# Antibody variants against a Bacillales Amphi-Trp domain-containing protein

An arginine on a strand of the target, an Amphi-Trp domain-containing protein from Bacillales, lay among acidic and aromatic light-chain residues of the starting antibody Fv. The heavy chain covered the neighbouring target loops.

Target sequence: MSFIYKVLVSDMELLAAALSEVNVTVAVKSGAGVVEPGGPIRAYTPNSVRIRGLSYNRELHEFRVTLEWKEQN

Starting Fv: VH: QVQLVQSGAEVKKPGASVKVSCKASGYTSTSYTIHWVRQAPGQGLEWMGWIVPGAGSTNYAQKVQGRVTMTADTSTSTAYMDLRSLRSDDTAVYYCARREGDYGLLVWGQGTTVTVSS VL: DIVMTQTPLSLSVTPGQPASISCKSSQSLVDDFGYNPLYWYLQKPGQPPQLLIYEASKRFSGVPDRFSGSGSGTDFTLKISRVEAEDVGIYYCMQALPSPYTFGQGTKVEIK

Backbone model:
Amino acid sequence: MSFIYKVLVSDMELLAAALSEVNVTVAVKSGAGVVEPGGPIRAYTPNSVRIRGLSYNRELHEFRVTLEWKEQN
Amino acid sequence: QVQLVQSGAEVKKPGASVKVSCKASGYTSTSYTIHWVRQAPGQGLEWMGWIVPGAGSTNYAQKVQGRVTMTADTSTSTAYMDLRSLRSDDTAVYYCARREGDYGLLVWGQGTTVTVSS
Amino acid sequence: DIVMTQTPLSLSVTPGQPASISCKSSQSLVDDFGYNPLYWYLQKPGQPPQLLIYEASKRFSGVPDRFSGSGSGTDFTLKISRVEAEDVGIYYCMQALPSPYTFGQGTKVEIK
Repeated sequence: MSFIYKVLVSDMELLAAALSEVNVTVAVKSGAGVVEPGGPIRAYTPNSVRIRGLSYNRELHEFRVTLEWKEQN
Repeated sequence: QVQLVQSGAEVKKPGASVKVSCKASGYTSTSYTIHWVRQAPGQGLEWMGWIVPGAGSTNYAQKVQGRVTMTADTSTSTAYMDLRSLRSDDTAVYYCARREGDYGLLVWGQGTTVTVSS
Repeated sequence: DIVMTQTPLSLSVTPGQPASISCKSSQSLVDDFGYNPLYWYLQKPGQPPQLLIYEASKRFSGVPDRFSGSGSGTDFTLKISRVEAEDVGIYYCMQALPSPYTFGQGTKVEIK
């Protein structure tokens, strides 16, 4: 079983994720890896996203929603 | 109810290494961060770093950067802190703690005493 | 690193009297959402730290209401309205903005 990520970039995508309370994982864009294992978006501004009590800068981080992928048969 | 249970006390000589374990027991989730905090005798708390167990991502305090490796085994719900090139000023109680959302470092292990002496 | 400075470092209190502990950060802790990731812990003798206050002013569940936190930015205060014998120990503030996390030096509270 393989997983793909949808990366949330726009305010509309962040809002949709926040309203659906979907689990959002945060990774550093520079390739340093995941820094937030997962939680719902609680708030966002043009500059930041709040998840699990911490603020993550949108310019430096990538916000991911995991999509379940299965091979087509 | 989550508990963090740490490995037992260690006595080491300067230059050696120590590896402390921290096992989560009771009800747990896989979406959390484990922090390590140490306390030298009669001294305050010193944050050493964190690990995201599922992803393996780490962040280390500058003072221990280059001497510490934090790892995790998600199959056993156990985190590890490996401190190398031990010095006498590494003598401390080492705690693991789990970050719980807005609450910060909420669940703490019982502590592991590491004594470094010649 | 953000330096957290606690005052006083030691405090002797007559039972039933108030106590106040200051924690000052070397830079503002206010995040983009107006929150302060500032925490207060009590470490009783022989025990790991336990959480009292999170986000500068919010009391954790089960913590007696004689404990209160206040402050924003760089200046934070923990107050105990009437100190009891069970409040003896070392109090630490901690900040989580930015990483690394840092603690104050601790304030030892004793009953006299």

All structures were computed, and each effect reflects a prediction of interface quality rather than a measurement. Residues are numbered sequentially along each chain, not by an antibody scheme. Each variant was compared with its parent, the best design up to that point.

## The rim around target Arg50 and Arg52

A variant combining heavy-chain Asp102 to Leu with light-chain Tyr35 to Gln underperformed in silico. In the parent, Asp102 in CDR-H3 hydrogen-bonded to the backbone of target Gly53, and Tyr35 in CDR-L1 rested against target Arg50. The variant could not be placed reliably. Losing either the hydrogen bond or the aromatic surface may have contributed.

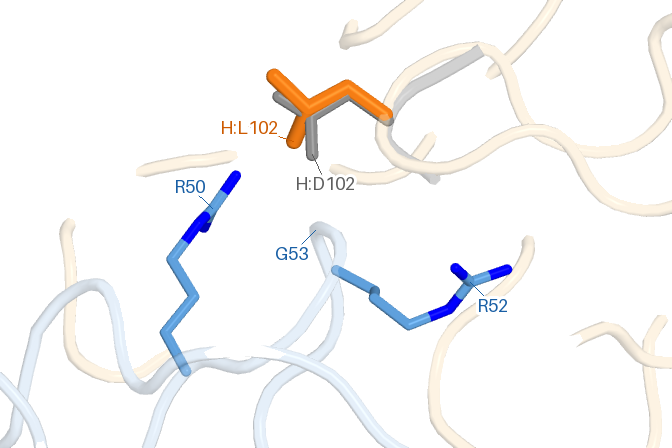
Heavy-chain Asp102 to Leu beside target Arg50, Arg52 and Gly53, with the old side chain gray, the new one orange and target residues blue. In every panel, a dashed line is a polar contact in that particular model; some don't hold up in repeat predictions, and the text doesn't count them.

Heavy-chain Tyr32 to Asn, paired with light-chain Glu55 to Pro, also underperformed. Tyr32 in CDR-H1 had only grazed target Pro37 and Arg52, whereas Glu55 in CDR-L2 had formed a salt bridge with target Arg50. Proline cannot supply that charge, but the new pose was uncertain and the two effects could not be separated.

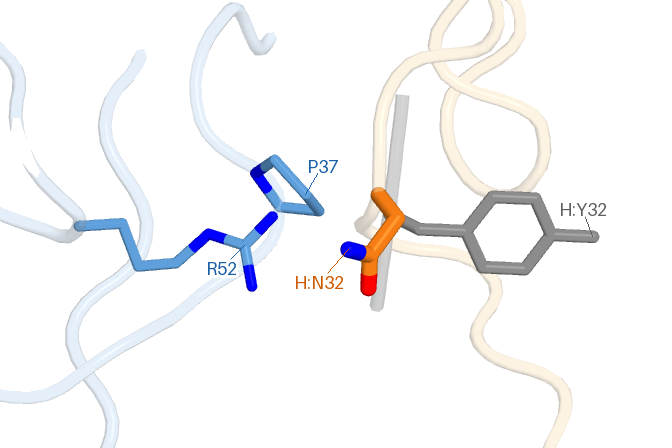
Heavy-chain Tyr32 to Asn, laid onto the parent's pose, with target Pro37 and Arg52.

Changing heavy-chain Ser31 to Asp left performance about level, and the parent was retained. This CDR-H1 serine had hydrogen-bonded to the backbone of target Gly38 and, through its own backbone, to target Arg52. Aspartate merely brushed target Pro37 and Arg52, suggesting that those bonds contributed little.

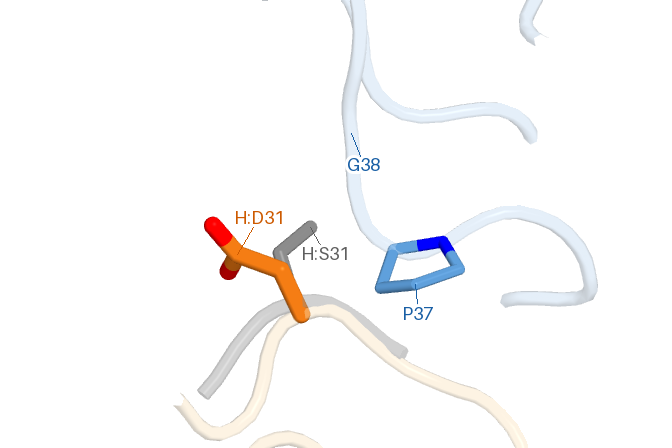
Heavy-chain Ser31 to Asp near target Pro37 and Gly38.

## The nonpolar contacts of CDR-H2 and CDR-L1

The replacement of heavy-chain Val52 to Phe underperformed the parent. Valine in CDR-H2 had sat against target Val35 and Pro37, and no dependable pose emerged with phenylalanine. The ring may have been too bulky for this nonpolar stretch of loop.

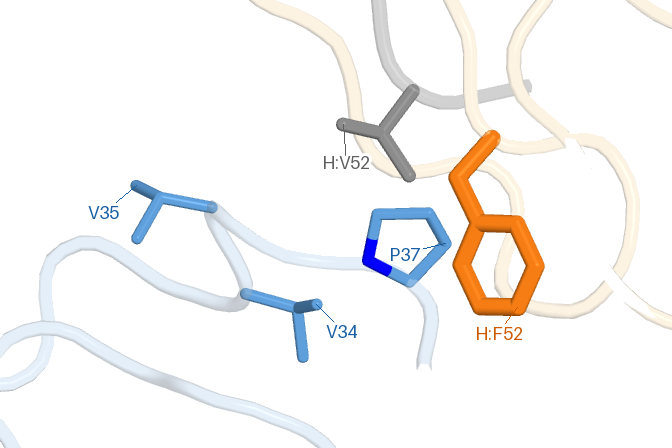
Heavy-chain Val52 to Phe with target Val34, Val35 and Pro37.

Light-chain Phe33 to Asp underperformed by a wide margin. The CDR-L1 ring had lain across the target strands, contacting Ala43, Tyr44, Thr45, Ser48, Val49, Arg50 and Ser55. The variant's placement was unresolved, but a short, charged side chain would be unlikely to cover so broad a surface.

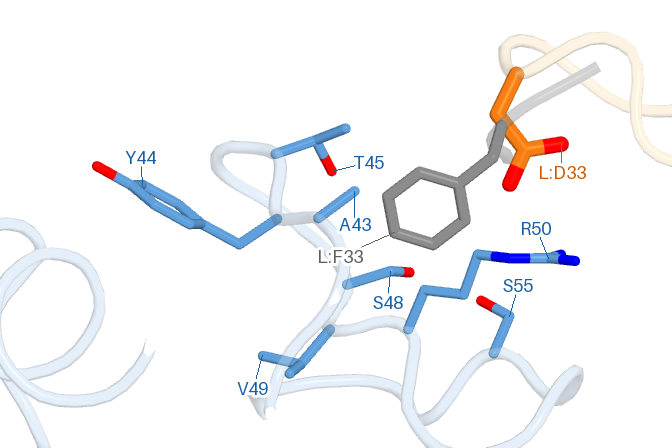
Light-chain Phe33 to Asp, superimposed on the parent's pose, with target residues including Tyr44, Val49 and Arg50.

With heavy-chain Val52 changed to Ser, the design underperformed in silico. Its pose was uncertain, although small, polar serine presumably offered target Val35 and Pro37 less nonpolar surface than valine had.

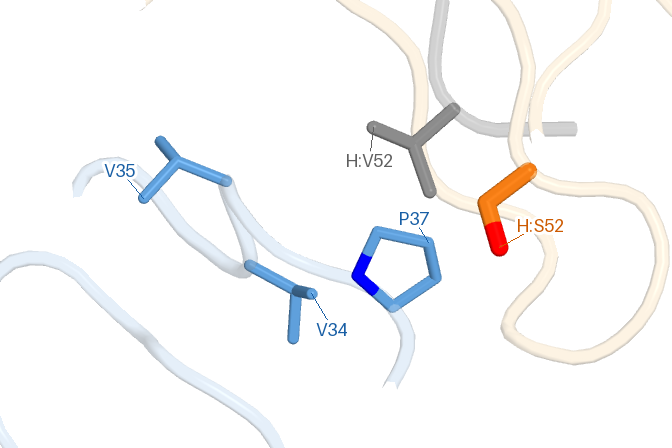
Heavy-chain Val52 to Ser beside target Val34, Val35 and Pro37.

Heavy-chain Val52 to Thr likewise underperformed and gave no reliable pose. Threonine is nearly valine's shape, with a hydroxyl in place of a methyl group. The contact with target Val35 and Pro37 therefore appeared to depend on nonpolar character as well as size.

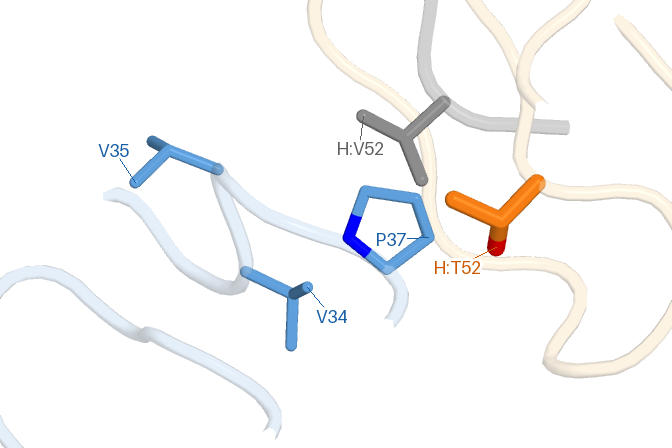
Heavy-chain Val52 to Thr near target Val34, Val35 and Pro37.

## The surface from target Arg50 to Ser55

The variant carrying heavy-chain Arg99 to Lys underperformed. Arginine in CDR-H3 had leaned on target Leu54, and the lysine's contacts could not be established. Positive charge alone seemed insufficient, perhaps because lysine lacks arginine's reach and flat, hydrogen-bonding tip.

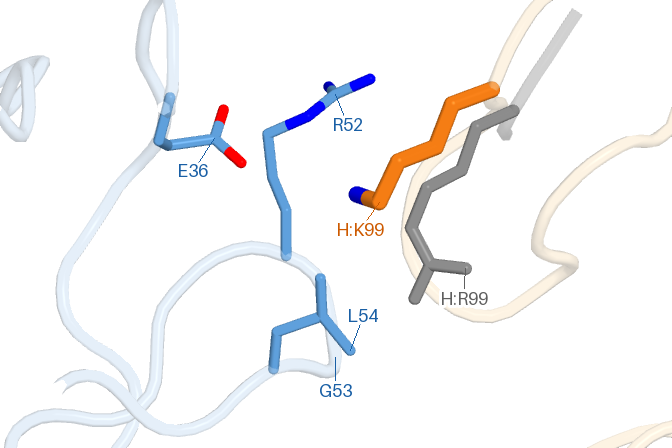
Heavy-chain Arg99 to Lys with target Glu36, Arg52, Gly53 and Leu54.

Light-chain Pro37 to Leu outperformed the parent in silico and was carried forward. Proline in CDR-L1 had made no consistent target contact, while leucine lightly touched target Gly53 and Leu54. Elsewhere, heavy-chain Thr33 gained contact with target Pro37, and heavy-chain Arg99 gained a backbone hydrogen bond with target Arg52. The benefit may thus have been partly indirect, through a shift in how the loops sat.

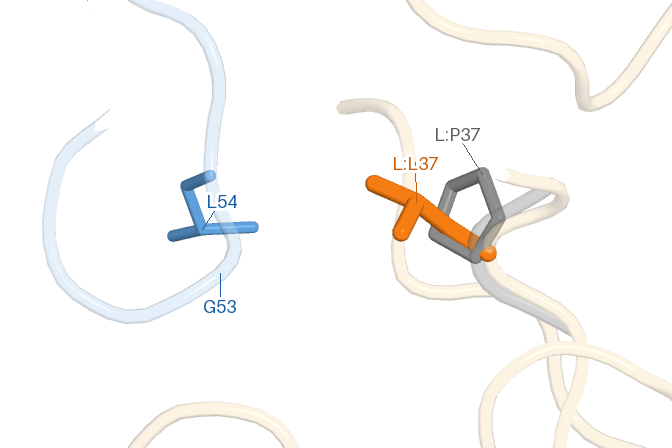
Light-chain Pro37 to Leu beside target Gly53 and Leu54.

Together, light-chain Asp31 to Trp and Tyr35 to Asp underperformed severely. In the new parent, Asp31 had skimmed target Arg50 and Ser55, and Tyr35 had lain against that arginine. The variant had no trustworthy pose. Added bulk at one position, the lost ring at the other, or both could have been responsible.

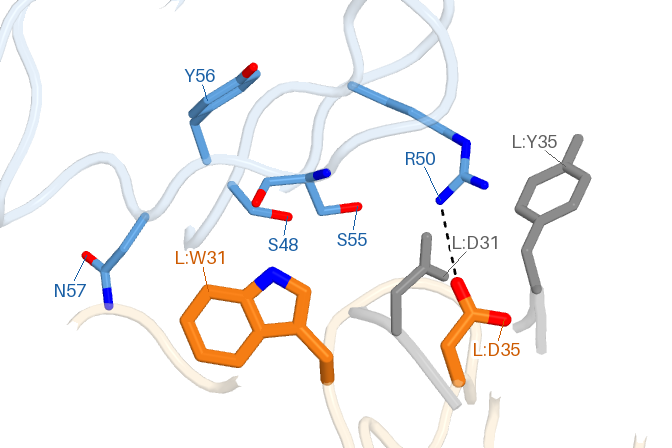
Light-chain Asp31 to Trp and Tyr35 to Asp with target residues including Ser48, Arg50 and Ser55.

Together, heavy-chain Asp102 to Glu and Tyr103 to Ala outperformed in silico, and this variant became the parent. Asp102 had by then formed a salt bridge with target Arg50 alongside its hydrogen bond to the target Gly53 backbone. Glutamate kept the salt bridge and rested against Gly53 instead. Neither residue at heavy-chain position 103 made steady target contact. The longer acid may have fitted better, or the smaller neighbour may have eased the loop, but neither replacement was tested alone.

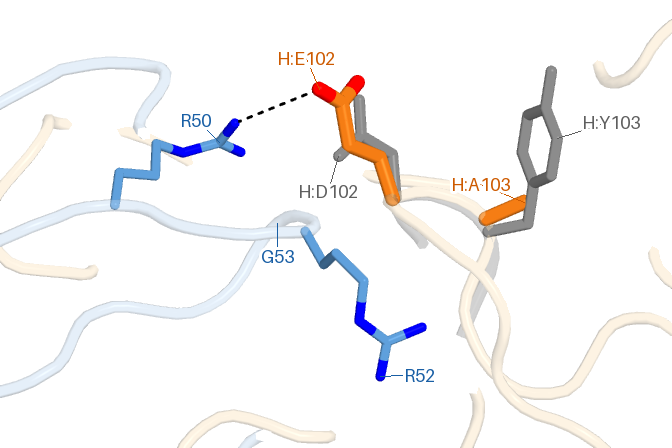
Heavy-chain Asp102 to Glu and Tyr103 to Ala near target Arg50, Arg52 and Gly53.

A variant with light-chain Tyr35 to Pro and Tyr101 to Ala greatly underperformed. Proline scarcely reached target Arg50, against which tyrosine had packed, and alanine in CDR-L3 lost a faint contact with target Leu54. A new hydrogen bond from light-chain Asp31 to target Ser55 did not compensate. Lost aromatic packing or altered loop shape could explain the result.

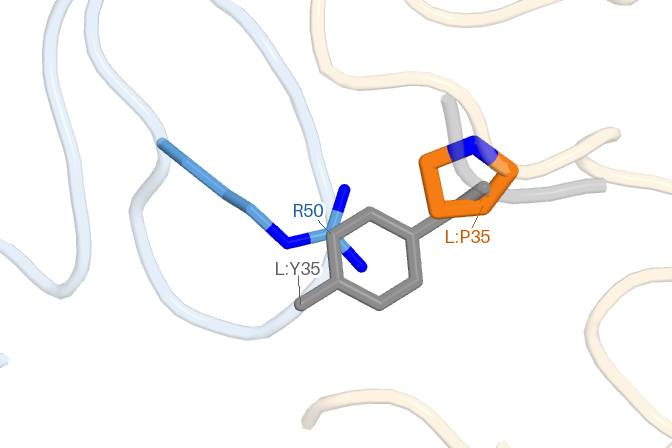
Light-chain Tyr35 to Pro beside target Arg50.

## The target's valine-rich loop and strand face

Heavy-chain Thr33 to Gln outperformed its parent and was kept. Threonine in CDR-H1 had contacted target Pro37, whereas glutamine hydrogen-bonded to the backbone of target Val35. Heavy-chain Ser57 also settled against target Gly33 and Val34. The longer amide side chain probably helped secure the loop by reaching its exposed backbone.

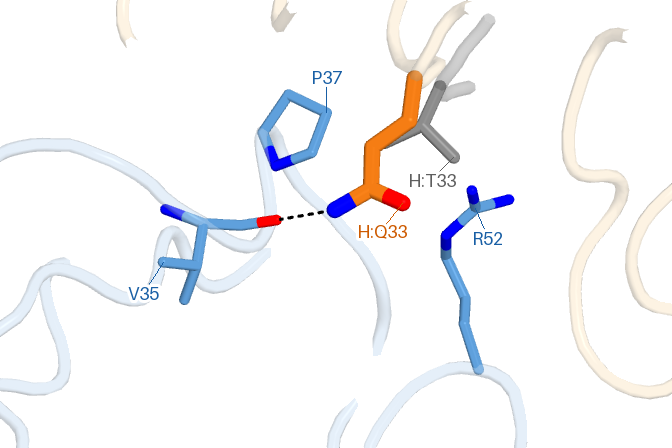
Heavy-chain Thr33 to Gln with target Val35, Pro37 and Arg52.

Changing light-chain Phe33 to His made the design underperform markedly. Histidine kept most of the ring's contacts and hydrogen-bonded to target Ser55, but lost target Thr45. Light-chain Asp31 gained a salt bridge with target Arg50, while heavy-chain Ser57 lost its packing against target Val34. These modest shifts did not readily explain so large a drop. Taken with the aspartate variant, the result suggested a need for a hydrophobic ring.

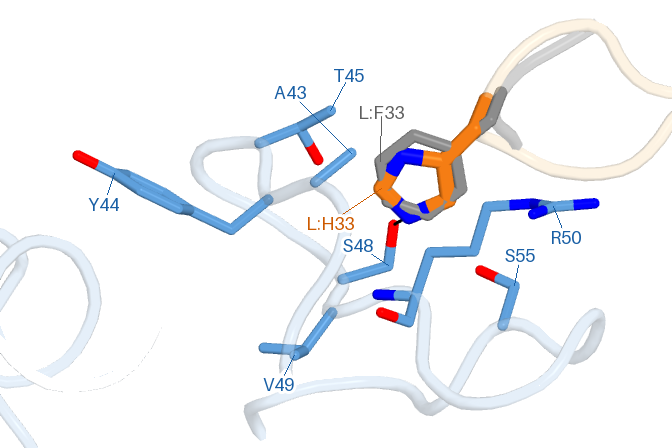
Light-chain Phe33 to His among target residues including Tyr44, Thr45, Arg50 and Ser55.

Heavy-chain Tyr32 to Trp underperformed in silico. Tyrosine had made glancing contact with target Pro37 and Arg52, and tryptophan retained only the former. Heavy-chain Ser57 no longer packed against target Val34, so the larger ring may have disturbed the fit nearby.

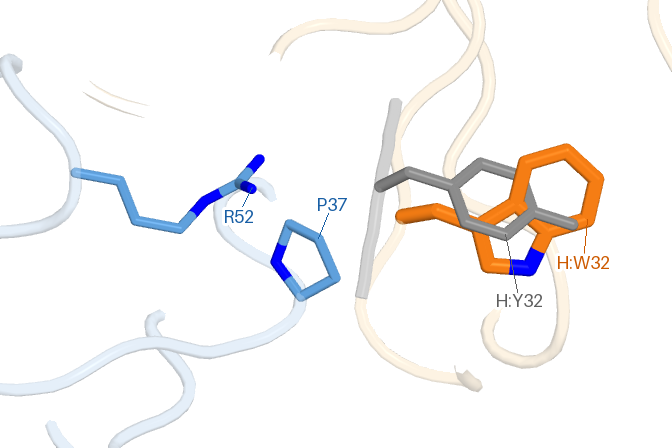
Heavy-chain Tyr32 to Trp near target Pro37 and Arg52.

The heavy-chain Val52 to Met variant underperformed by a large margin. Valine had contacted target Val34 and Pro37 in this parent, but methionine met only Pro37. Heavy-chain Gln33 lost its bond to target Val35, and heavy-chain Ser57 lost its packing against target Gly33 and Val34, although heavy-chain Ser31 regained a backbone hydrogen bond to target Arg52. The longer side chain plausibly pushed the target loop away from these neighbours.

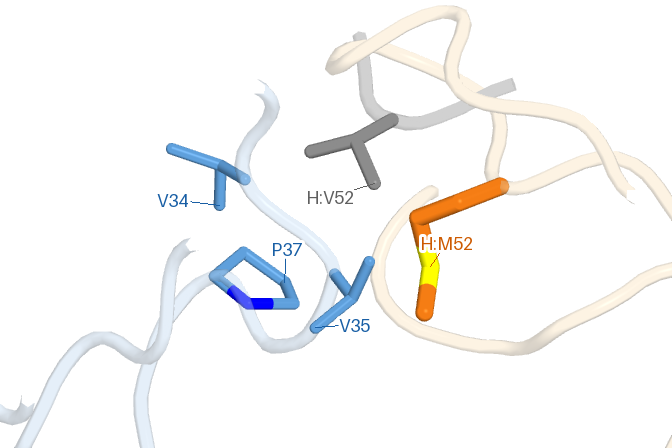
Heavy-chain Val52 to Met with target Val34, Val35 and Pro37.

## The whole interface

The best design combined light-chain Pro37 to Leu with heavy-chain Thr33 to Gln, Asp102 to Glu and Tyr103 to Ala. It far outperformed the starting Fv in silico, and its interface was predicted with moderate confidence.

Final Fv: VH: QVQLVQSGAEVKKPGASVKVSCKASGYTSTSYQIHWVRQAPGQGLEWMGWIVPGAGSTNYAQKVQGRVTMTADTSTSTAYMDLRSLRSDDTAVYYCARREGEAGLLVWGQGTTVTVSS VL: DIVMTQTPLSLSVTPGQPASISCKSSQSLVDDFGYNLLYWYLQKPGQPPQLLIYEASKRFSGVPDRFSGSGSGTDFTLKISRVEAEDVGIYYCMQALPSPYTFGQGTKVEIK

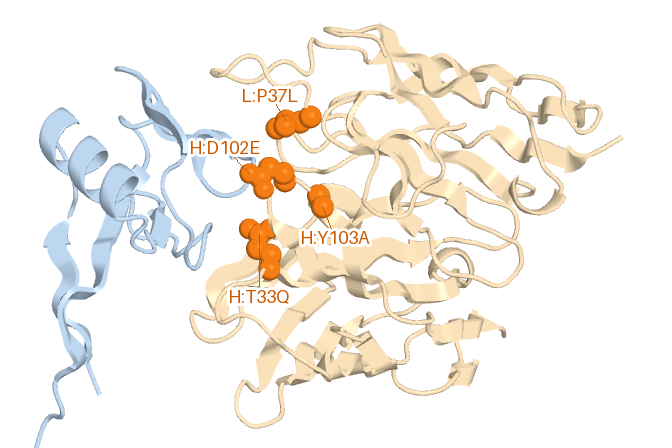
The final complex, with the target pale blue, the binder pale orange and side chains that differ from the start as orange spheres.

In this model, heavy-chain Arg99 formed a salt bridge with target Glu36, lay against target Leu54 and hydrogen-bonded to the backbone of target Arg52, despite that residue's nearby positive charge. Heavy-chain Glu102 still contacted target Gly53, but its earlier salt bridge was absent.

On the target strands, the predictions favored a hydrophobic ring at light-chain position 33, with light-chain Tyr35 and Glu55 providing aromatic packing and negative charge for target Arg50. Those two were changed only in paired replacements, so their individual importance remained uncertain. Near target Gly53 and Leu54, the preferred residues were light-chain Leu37, heavy-chain Arg99 and the heavy-chain pair Glu102 and Ala103.

Along target Gly33 to Pro37, the predictions favored compact, nonpolar valine at heavy-chain position 52 and a glutamine able to reach the backbone at heavy-chain position 33. Heavy-chain Trp50, Ala55 and Ser57 also lined this loop but were not varied. The predictions argued against polar or charged replacements for light-chain Phe33, larger or more polar ones for heavy-chain Val52, lysine for heavy-chain Arg99 and tryptophan for heavy-chain Tyr32.